User: The target is a DUF982 domain-containing protein from an unclassified Mesorhizobium, possibly just one domain of it. Its sequence is: MTPAIEKTTLGAIVGIGLQMPDGSPVRLVDAAKVCWVVWPACIDDQAAVYLNEAEALYDLDRQIERETE

The starting binder is a nanobody, numbered sequentially along its chain: DVQLVESGGGLVQAGGSLRVSCAASGRTSSILAMGWFRQAPGKEREFVAAIRLYIERTYYADSVKGRFTISRDSAKNTVYLQMNSLKPEDTAVYYCAAQSPYSPGDVRNPSNYDYWGQGTQVTVSS

Folding the sequences together gives this model.
Amino acid sequence: MTPAIEKTTLGAIVGIGLQMPDGSPVRLVDAAKVCWVVWPACIDDQAAVYLNEAEALYDLDRQIERETE
Amino acid sequence: DVQLVESGGGLVQAGGSLRVSCAASGRTSSILAMGWFRQAPGKEREFVAAIRLYIERTYYADSVKGRFTISRDSAKNTVYLQMNSLKPEDTAVYYCAAQSPYSPGDVRNPSNYDYWGQGTQVTVSS
């Protein structure tokens, strides 16, 4: 399985059961804010949410390297 | 979208050095990794070197390890291939390629690259 990245909104991640990066609930005032979800290759690992694209891409790069090296 | 422009190819004597560069323009946030591939006449395109741009990890084909160095500038969307101790068998068209974060995978596999340059000729005379 290949790790994946998805650009979405904080409101949308609530609908699939994800939370803010610090684990706090998404506030209504933040629902339209853009975020990135990095989906792991391993079914047992949790997806990670990022508010900064560069941090999401760093995580994705790390996960792809781990899965292909 | 993303455009890749190679430069720096040319003719060089065996044992010499050459530096090729690849500049990415357009939607540069769509680039996770950049790589160099080469194709000699009558041969299949082969992996040369790559760099994952965010973790800054480099990768090399066994045939070029110790001779070639891939690097990037501080702008993050230009990569270089420094080719030292060149041999006639390094003669090829060198292609720059870029991998999208939305189709990621092994940097050594050309099918994992979404954007390609037109190539630059490197000729190593004996």

Where does it sit?

Reply: Mainly against the target's C-terminal helix, where hydrophobic L57, Y58, L60 and I64 lie beside acidic D61 and E65. Target I5, on a strand, and the terminal E69 are nearby. The structures and affinity changes here are all computed, presumably sensible estimates but never measured. Each variant is compared with the template, the best design so far.

User: What does I to Y at position 55, in CDR2, do?

Reply: It is expected to reduce affinity. Both side chains rest against target Y58, D61, R62 and E65, and the backbone hydrogen bond to D61 persists. The contacts give no reason, though the ring may fit less well.

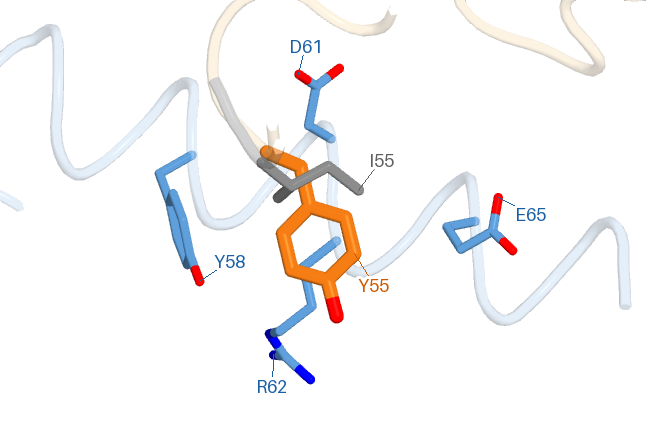
I to Y at position 55 (old side chain gray, new orange), with target Y58, D61, R62 and E65 in blue. In every panel, a dashed line is a polar contact in that particular model; the text goes by what most predictions agree on, which may be fewer bonds.

User: And P to I at position 101 with D to N at position 106, both in CDR3?

Reply: This pair is expected to enhance affinity and becomes the template. Position 101 trades target L57 for I5 and L60. Binder D106 only leaned on target T68, whereas N106 hydrogen-bonds to T68 and E69. A neutral amide plausibly suits this acidic end better, but neither edit can take sole credit.

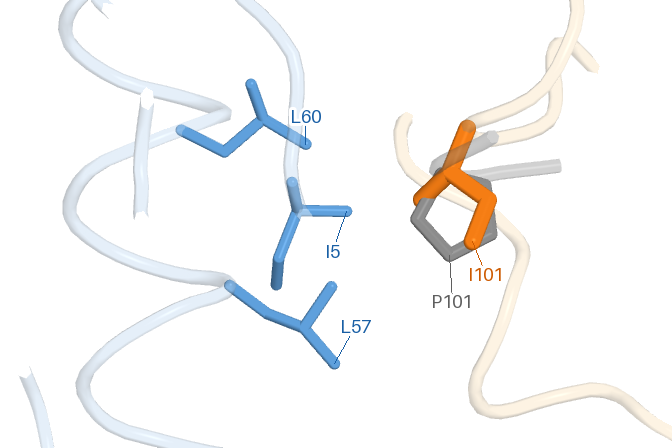
P to I at position 101, with target I5, L57 and L60.

User: How about I to L at position 55?

Reply: Predicted affinity drops. Leucine keeps all of isoleucine's partners, so the contacts leave this unexplained. With tyrosine also falling short, the site may favor isoleucine's particular shape.

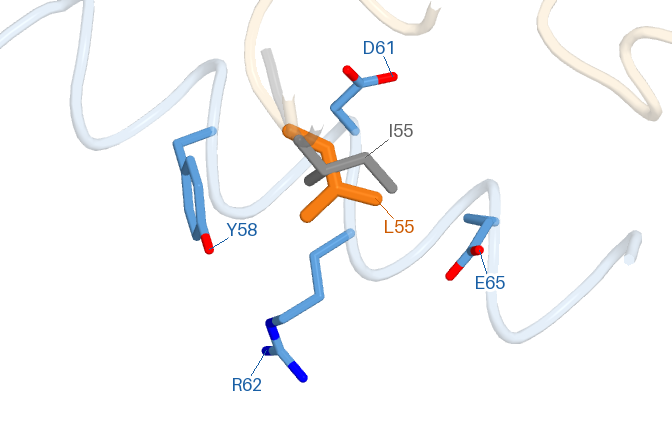
I to L at position 55, with target Y58, D61, R62 and E65.

User: L to F at position 32, in CDR1, with V to T at position 107, in CDR3?

Reply: A large reduction in affinity is expected. Binder F32 adds target L57 and I64 to leucine's partners, L60 and D61, and binder T107 gains a hydrogen bond to target E69. The extra contacts do not account for the loss.

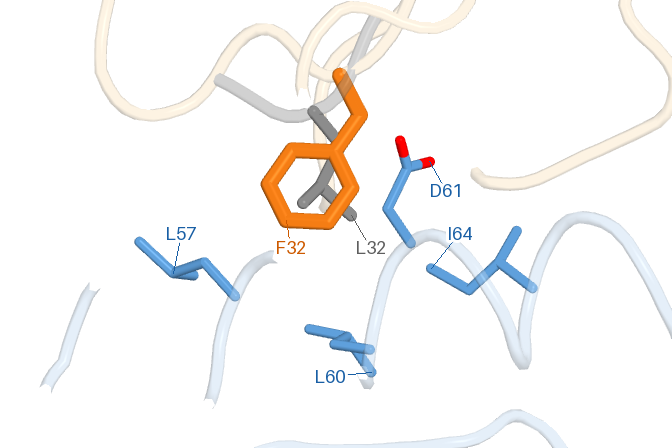
L to F at position 32, with target L57, L60, D61 and I64.

User: A to S at position 33, in CDR1, with Y to Q at position 59, in CDR2?

Reply: These are expected to enhance affinity, and both enter the template. Binder S33 grazes target D61, where alanine had no stable contact. Binder Q59 hydrogen-bonds to target E69, which tyrosine merely lay against, so a polar partner may suit that carboxylate. Meanwhile, binder I101 moves from target L60 to L57, and binder N106 loses its bond to E69.

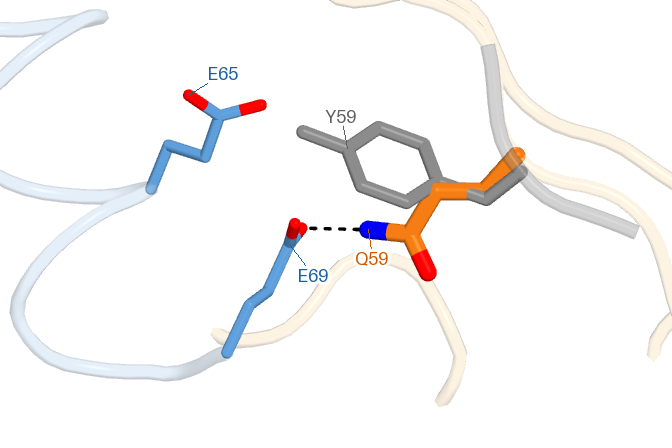
Y to Q at position 59, with target E65 and E69.

User: What about R to K at position 52, in CDR2, with Y to M at position 102, in CDR3?

Reply: Affinity is expected to fall sharply. Binder R52 forms salt bridges with target D61 and E69, hydrogen-bonds to T68 and lies along I64 and E65. Lysine only touches D61 and E65, while binder M102 loses tyrosine's faint contact with target I5. Positive charge alone may not replace arginine's branched set of donors.

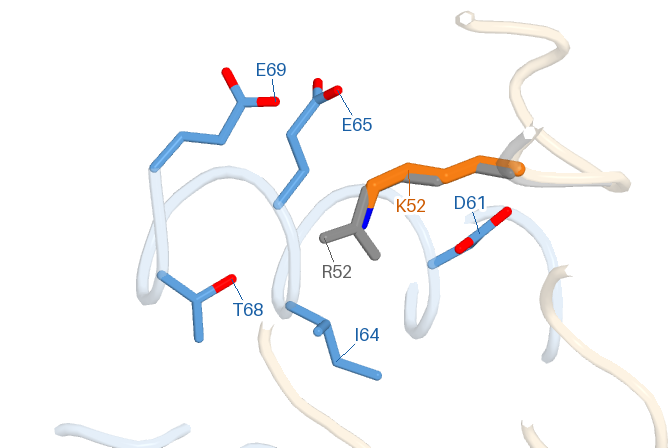
R to K at position 52, with target D61, I64, E65, T68 and E69.

User: R to E at position 52 alone?

Reply: It is expected to reduce affinity greatly, and no reliable binding arrangement emerges. A carboxylate in place of arginine's salt bridges would probably repel target D61, E65 and E69.

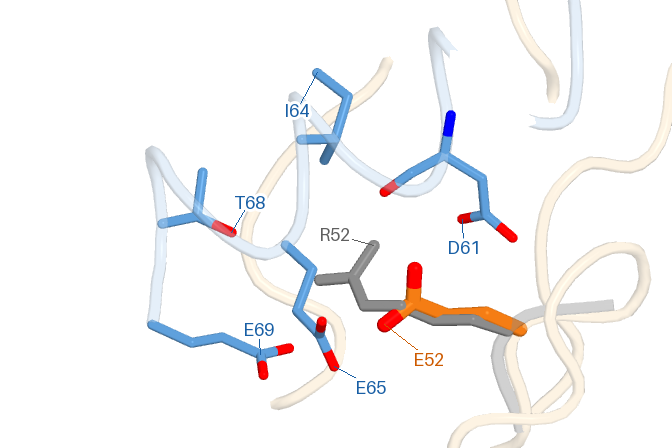
R to E at position 52, overlaid on the template's pose, with target D61, E65 and E69.

User: R to G at position 52 with I to T at position 55?

Reply: The predicted loss of affinity is large, and the binder shifts. Glycine only brushes target D61, leaving no salt bridges. Binder T55 gains a hydrogen bond to D61 but loses target E65, apparently a poor exchange.

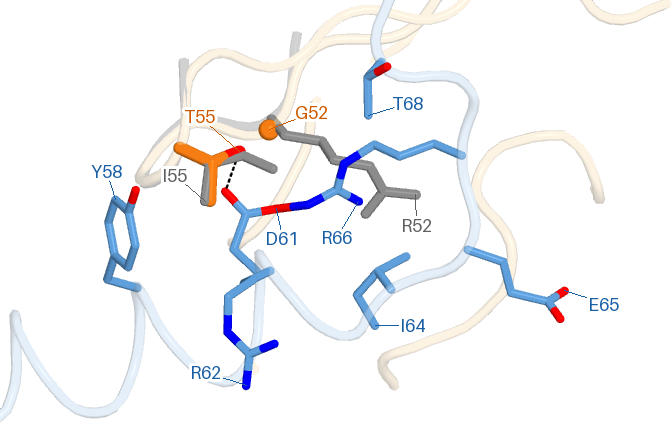
R to G at position 52 and I to T at position 55, with target Y58, D61, R62, I64 and E65.

User: L to I at position 53, in CDR2, with P to N at position 104, in CDR3?

Reply: Together they are expected to reduce affinity. Position 53 still skims target D61, and position 104 still meets target I64. Asparagine may suit that hydrophobic partner less than proline does, though the contacts hardly show it.

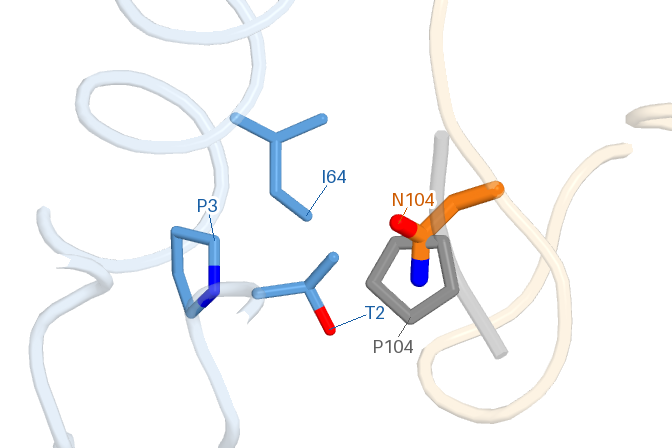
P to N at position 104, with target T2, P3 and I64.

User: R to Y at position 52 with N to S at position 106?

Reply: Much weaker binding is expected, with no dependable placement on the target. Tyrosine cannot form arginine's salt bridges, and serine may be too short for asparagine's bond to the backbone of target T68.

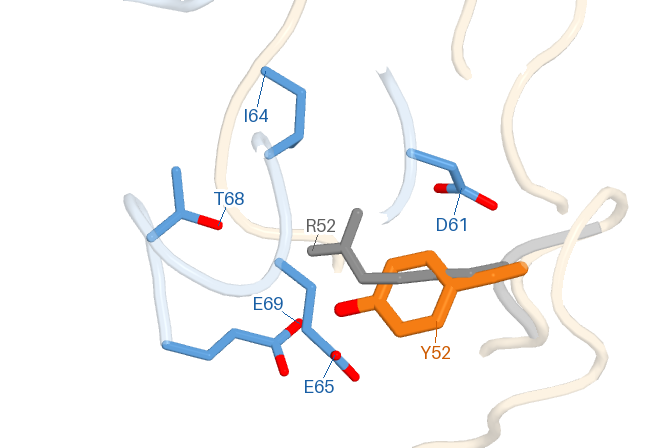
R to Y at position 52, overlaid on the template's pose, with target D61, E65 and E69.

User: What happens with Y to F at position 102?

Reply: This edit is expected to reduce affinity. The light touch on target I5 disappears, as does binder I101's contact with target L57. The hydroxyl may help position the loop.

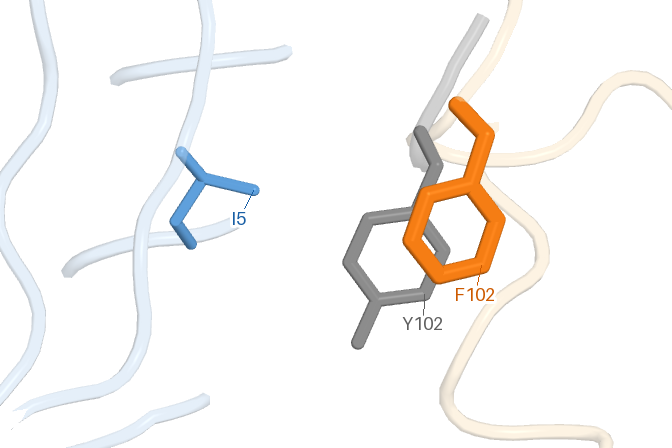
Y to F at position 102, with target I5.

User: R to L at position 52 with Q to Y at position 59?

Reply: Predicted affinity falls steeply, and the docking becomes uncertain. The edits remove both binder side chains that bond to target E69, along with the salt bridge to D61, which probably explains it.

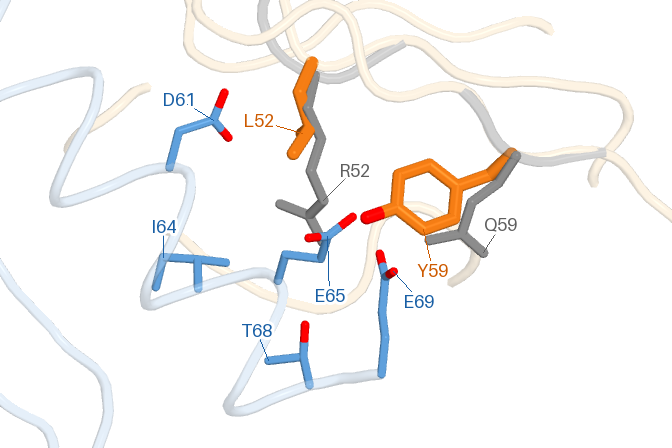
R to L at position 52 and Q to Y at position 59, overlaid on the template's pose, with target D61, E65 and E69.

User: L to F at position 32 with Y to L at position 54, in CDR2?

Reply: They are expected to reduce affinity markedly, leaving no trustworthy pose. Binder Y54 spreads over target L57, Y58 and D61, an area leucine may not cover. But F32 also appeared in an earlier losing pair, so either edit could be responsible.

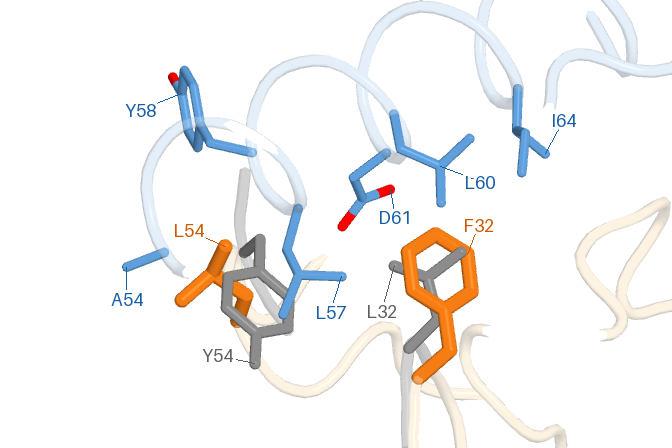
L to F at position 32 and Y to L at position 54, with target L57, Y58, L60 and D61.

User: I to T at position 55 with Q to Y at position 59?

Reply: A major drop in affinity is expected, and the binder finds no convincing position. Threonine offers less hydrophobic surface to target Y58 and R62, and the amide that bonded to target E69 is gone. Both may contribute.

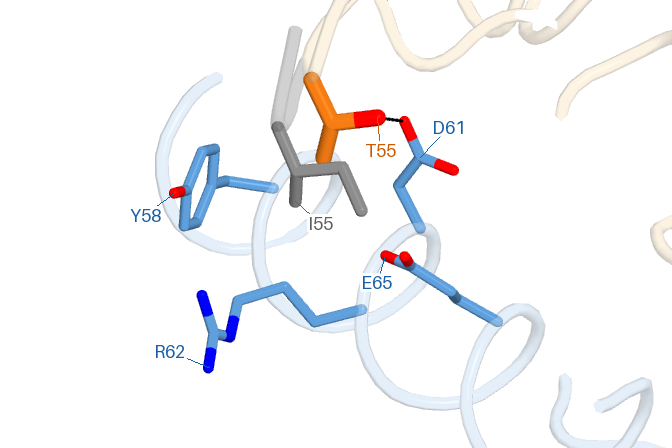
I to T at position 55, with target Y58, D61, R62 and E65.

User: N to P at position 106?

Reply: Expect a large reduction in affinity. Proline rests on target T68 but has no donor to replace asparagine's hydrogen bond to its backbone. It may also constrain CDR3.

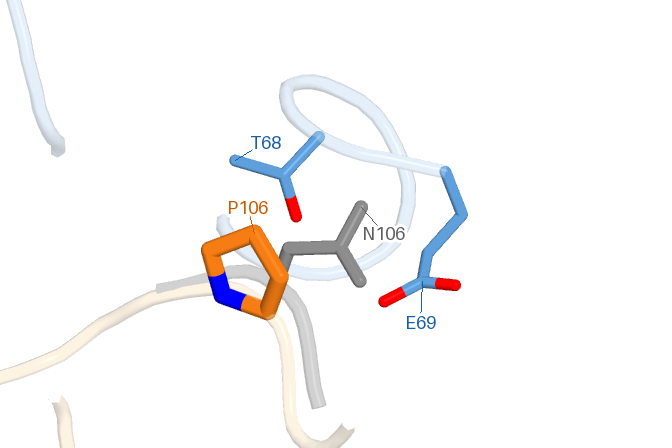
N to P at position 106, with target T68 and E69.

User: D to A at position 114, in CDR3?

Reply: This is expected to enhance affinity and is carried into the template. Neither residue has a stable target contact, so the cause is unclear. Removing a negative charge may ease long-range repulsion from the acidic target.

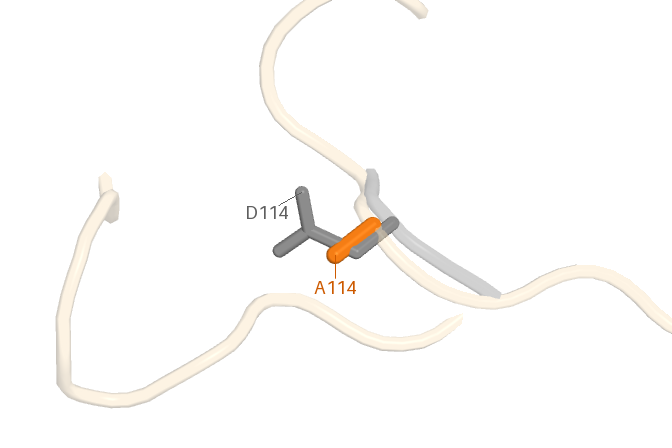
D to A at position 114, with no target residue near enough to draw.

User: L to V at position 32 with Y to Q at position 54?

Reply: Affinity is expected to decline greatly, with no well-defined complex. Shorter valine may not reach target L60, and glutamine lacks the ring that covered target L57 and Y58.

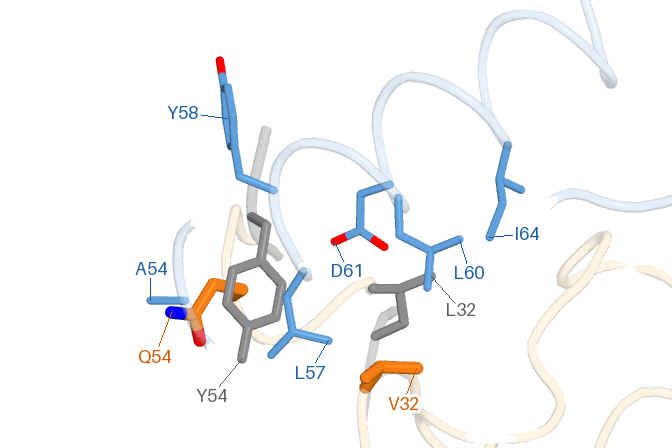
L to V at position 32 and Y to Q at position 54, with target L57, Y58, L60 and D61.

User: P to R at position 104?

Reply: It is expected to reduce affinity severely, and the pose becomes unreliable. Proline sits against target I64 and probably shapes the loop. A long, charged side chain may serve neither role, even on an acidic target.

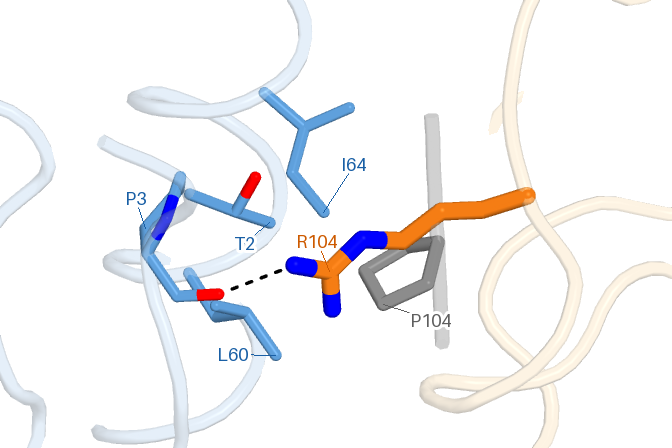
P to R at position 104, with target T2, P3, L60 and I64.

User: N to L at position 106?

Reply: The prediction is much lower affinity. Like proline, leucine touches target T68 without bonding to its backbone, which suggests that the hydrogen bond matters more than packing.

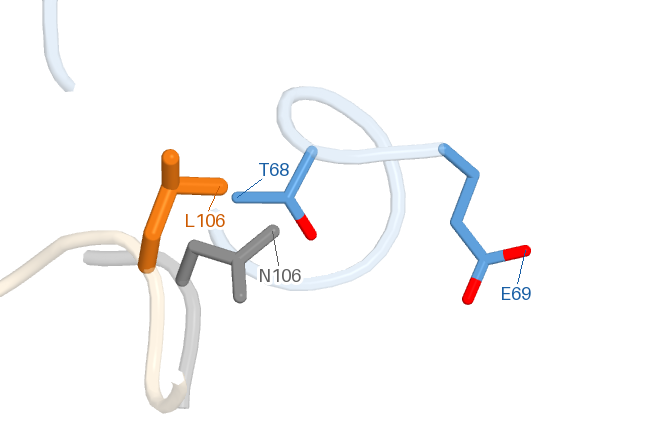
N to L at position 106, with target T68 and E69.

User: Which design is best overall, and what does this target want?

Reply: The best carries A to S at position 33, Y to Q at position 59, P to I at position 101, D to N at position 106 and D to A at position 114. Its interface is confidently modelled, and its predicted affinity is far above the start's: DVQLVESGGGLVQAGGSLRVSCAASGRTSSILSMGWFRQAPGKEREFVAAIRLYIERTQYADSVKGRFTISRDSAKNTVYLQMNSLKPEDTAVYYCAAQSIYSPGNVRNPSNYAYWGQGTQVTVSS

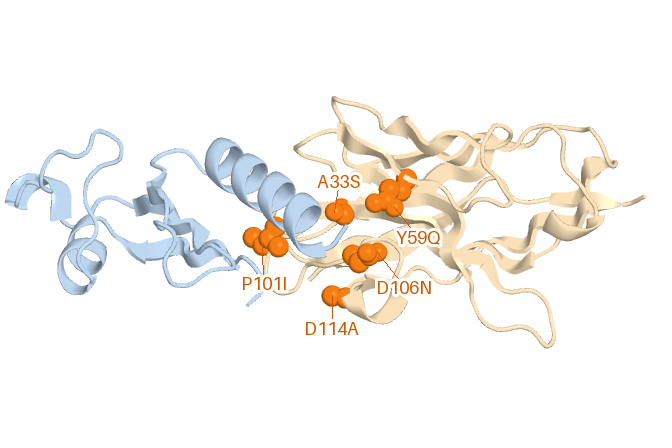
The final complex, with the target pale blue, the binder pale orange and the changed side chains as orange spheres.

The predictions favor meeting the target's acids with well-placed donors: binder R52 bridging D61 and E69, binder R57 pairing with E65, and binder Q59 bonding to E69. Binder N106 supplies an amide for the backbone of target T68.

They also favor closely fitted hydrophobic contacts. Binder Y54 and I55 cover target Y58 while their backbones bond to D61. Binder L32 meets target L60, binder I101 meets I5 and L57, and binder P104 meets I64. Away from these contacts, Y is preferred to F at binder position 102, and A to D at 114.

The predictions argue against replacing binder R52, reshaping I55, putting arginine at 104 or placing a nonpolar residue at 106. Edits at 32 and 54 also fare poorly, though they appear only in pairs. More contacts alone do not mean higher predicted affinity.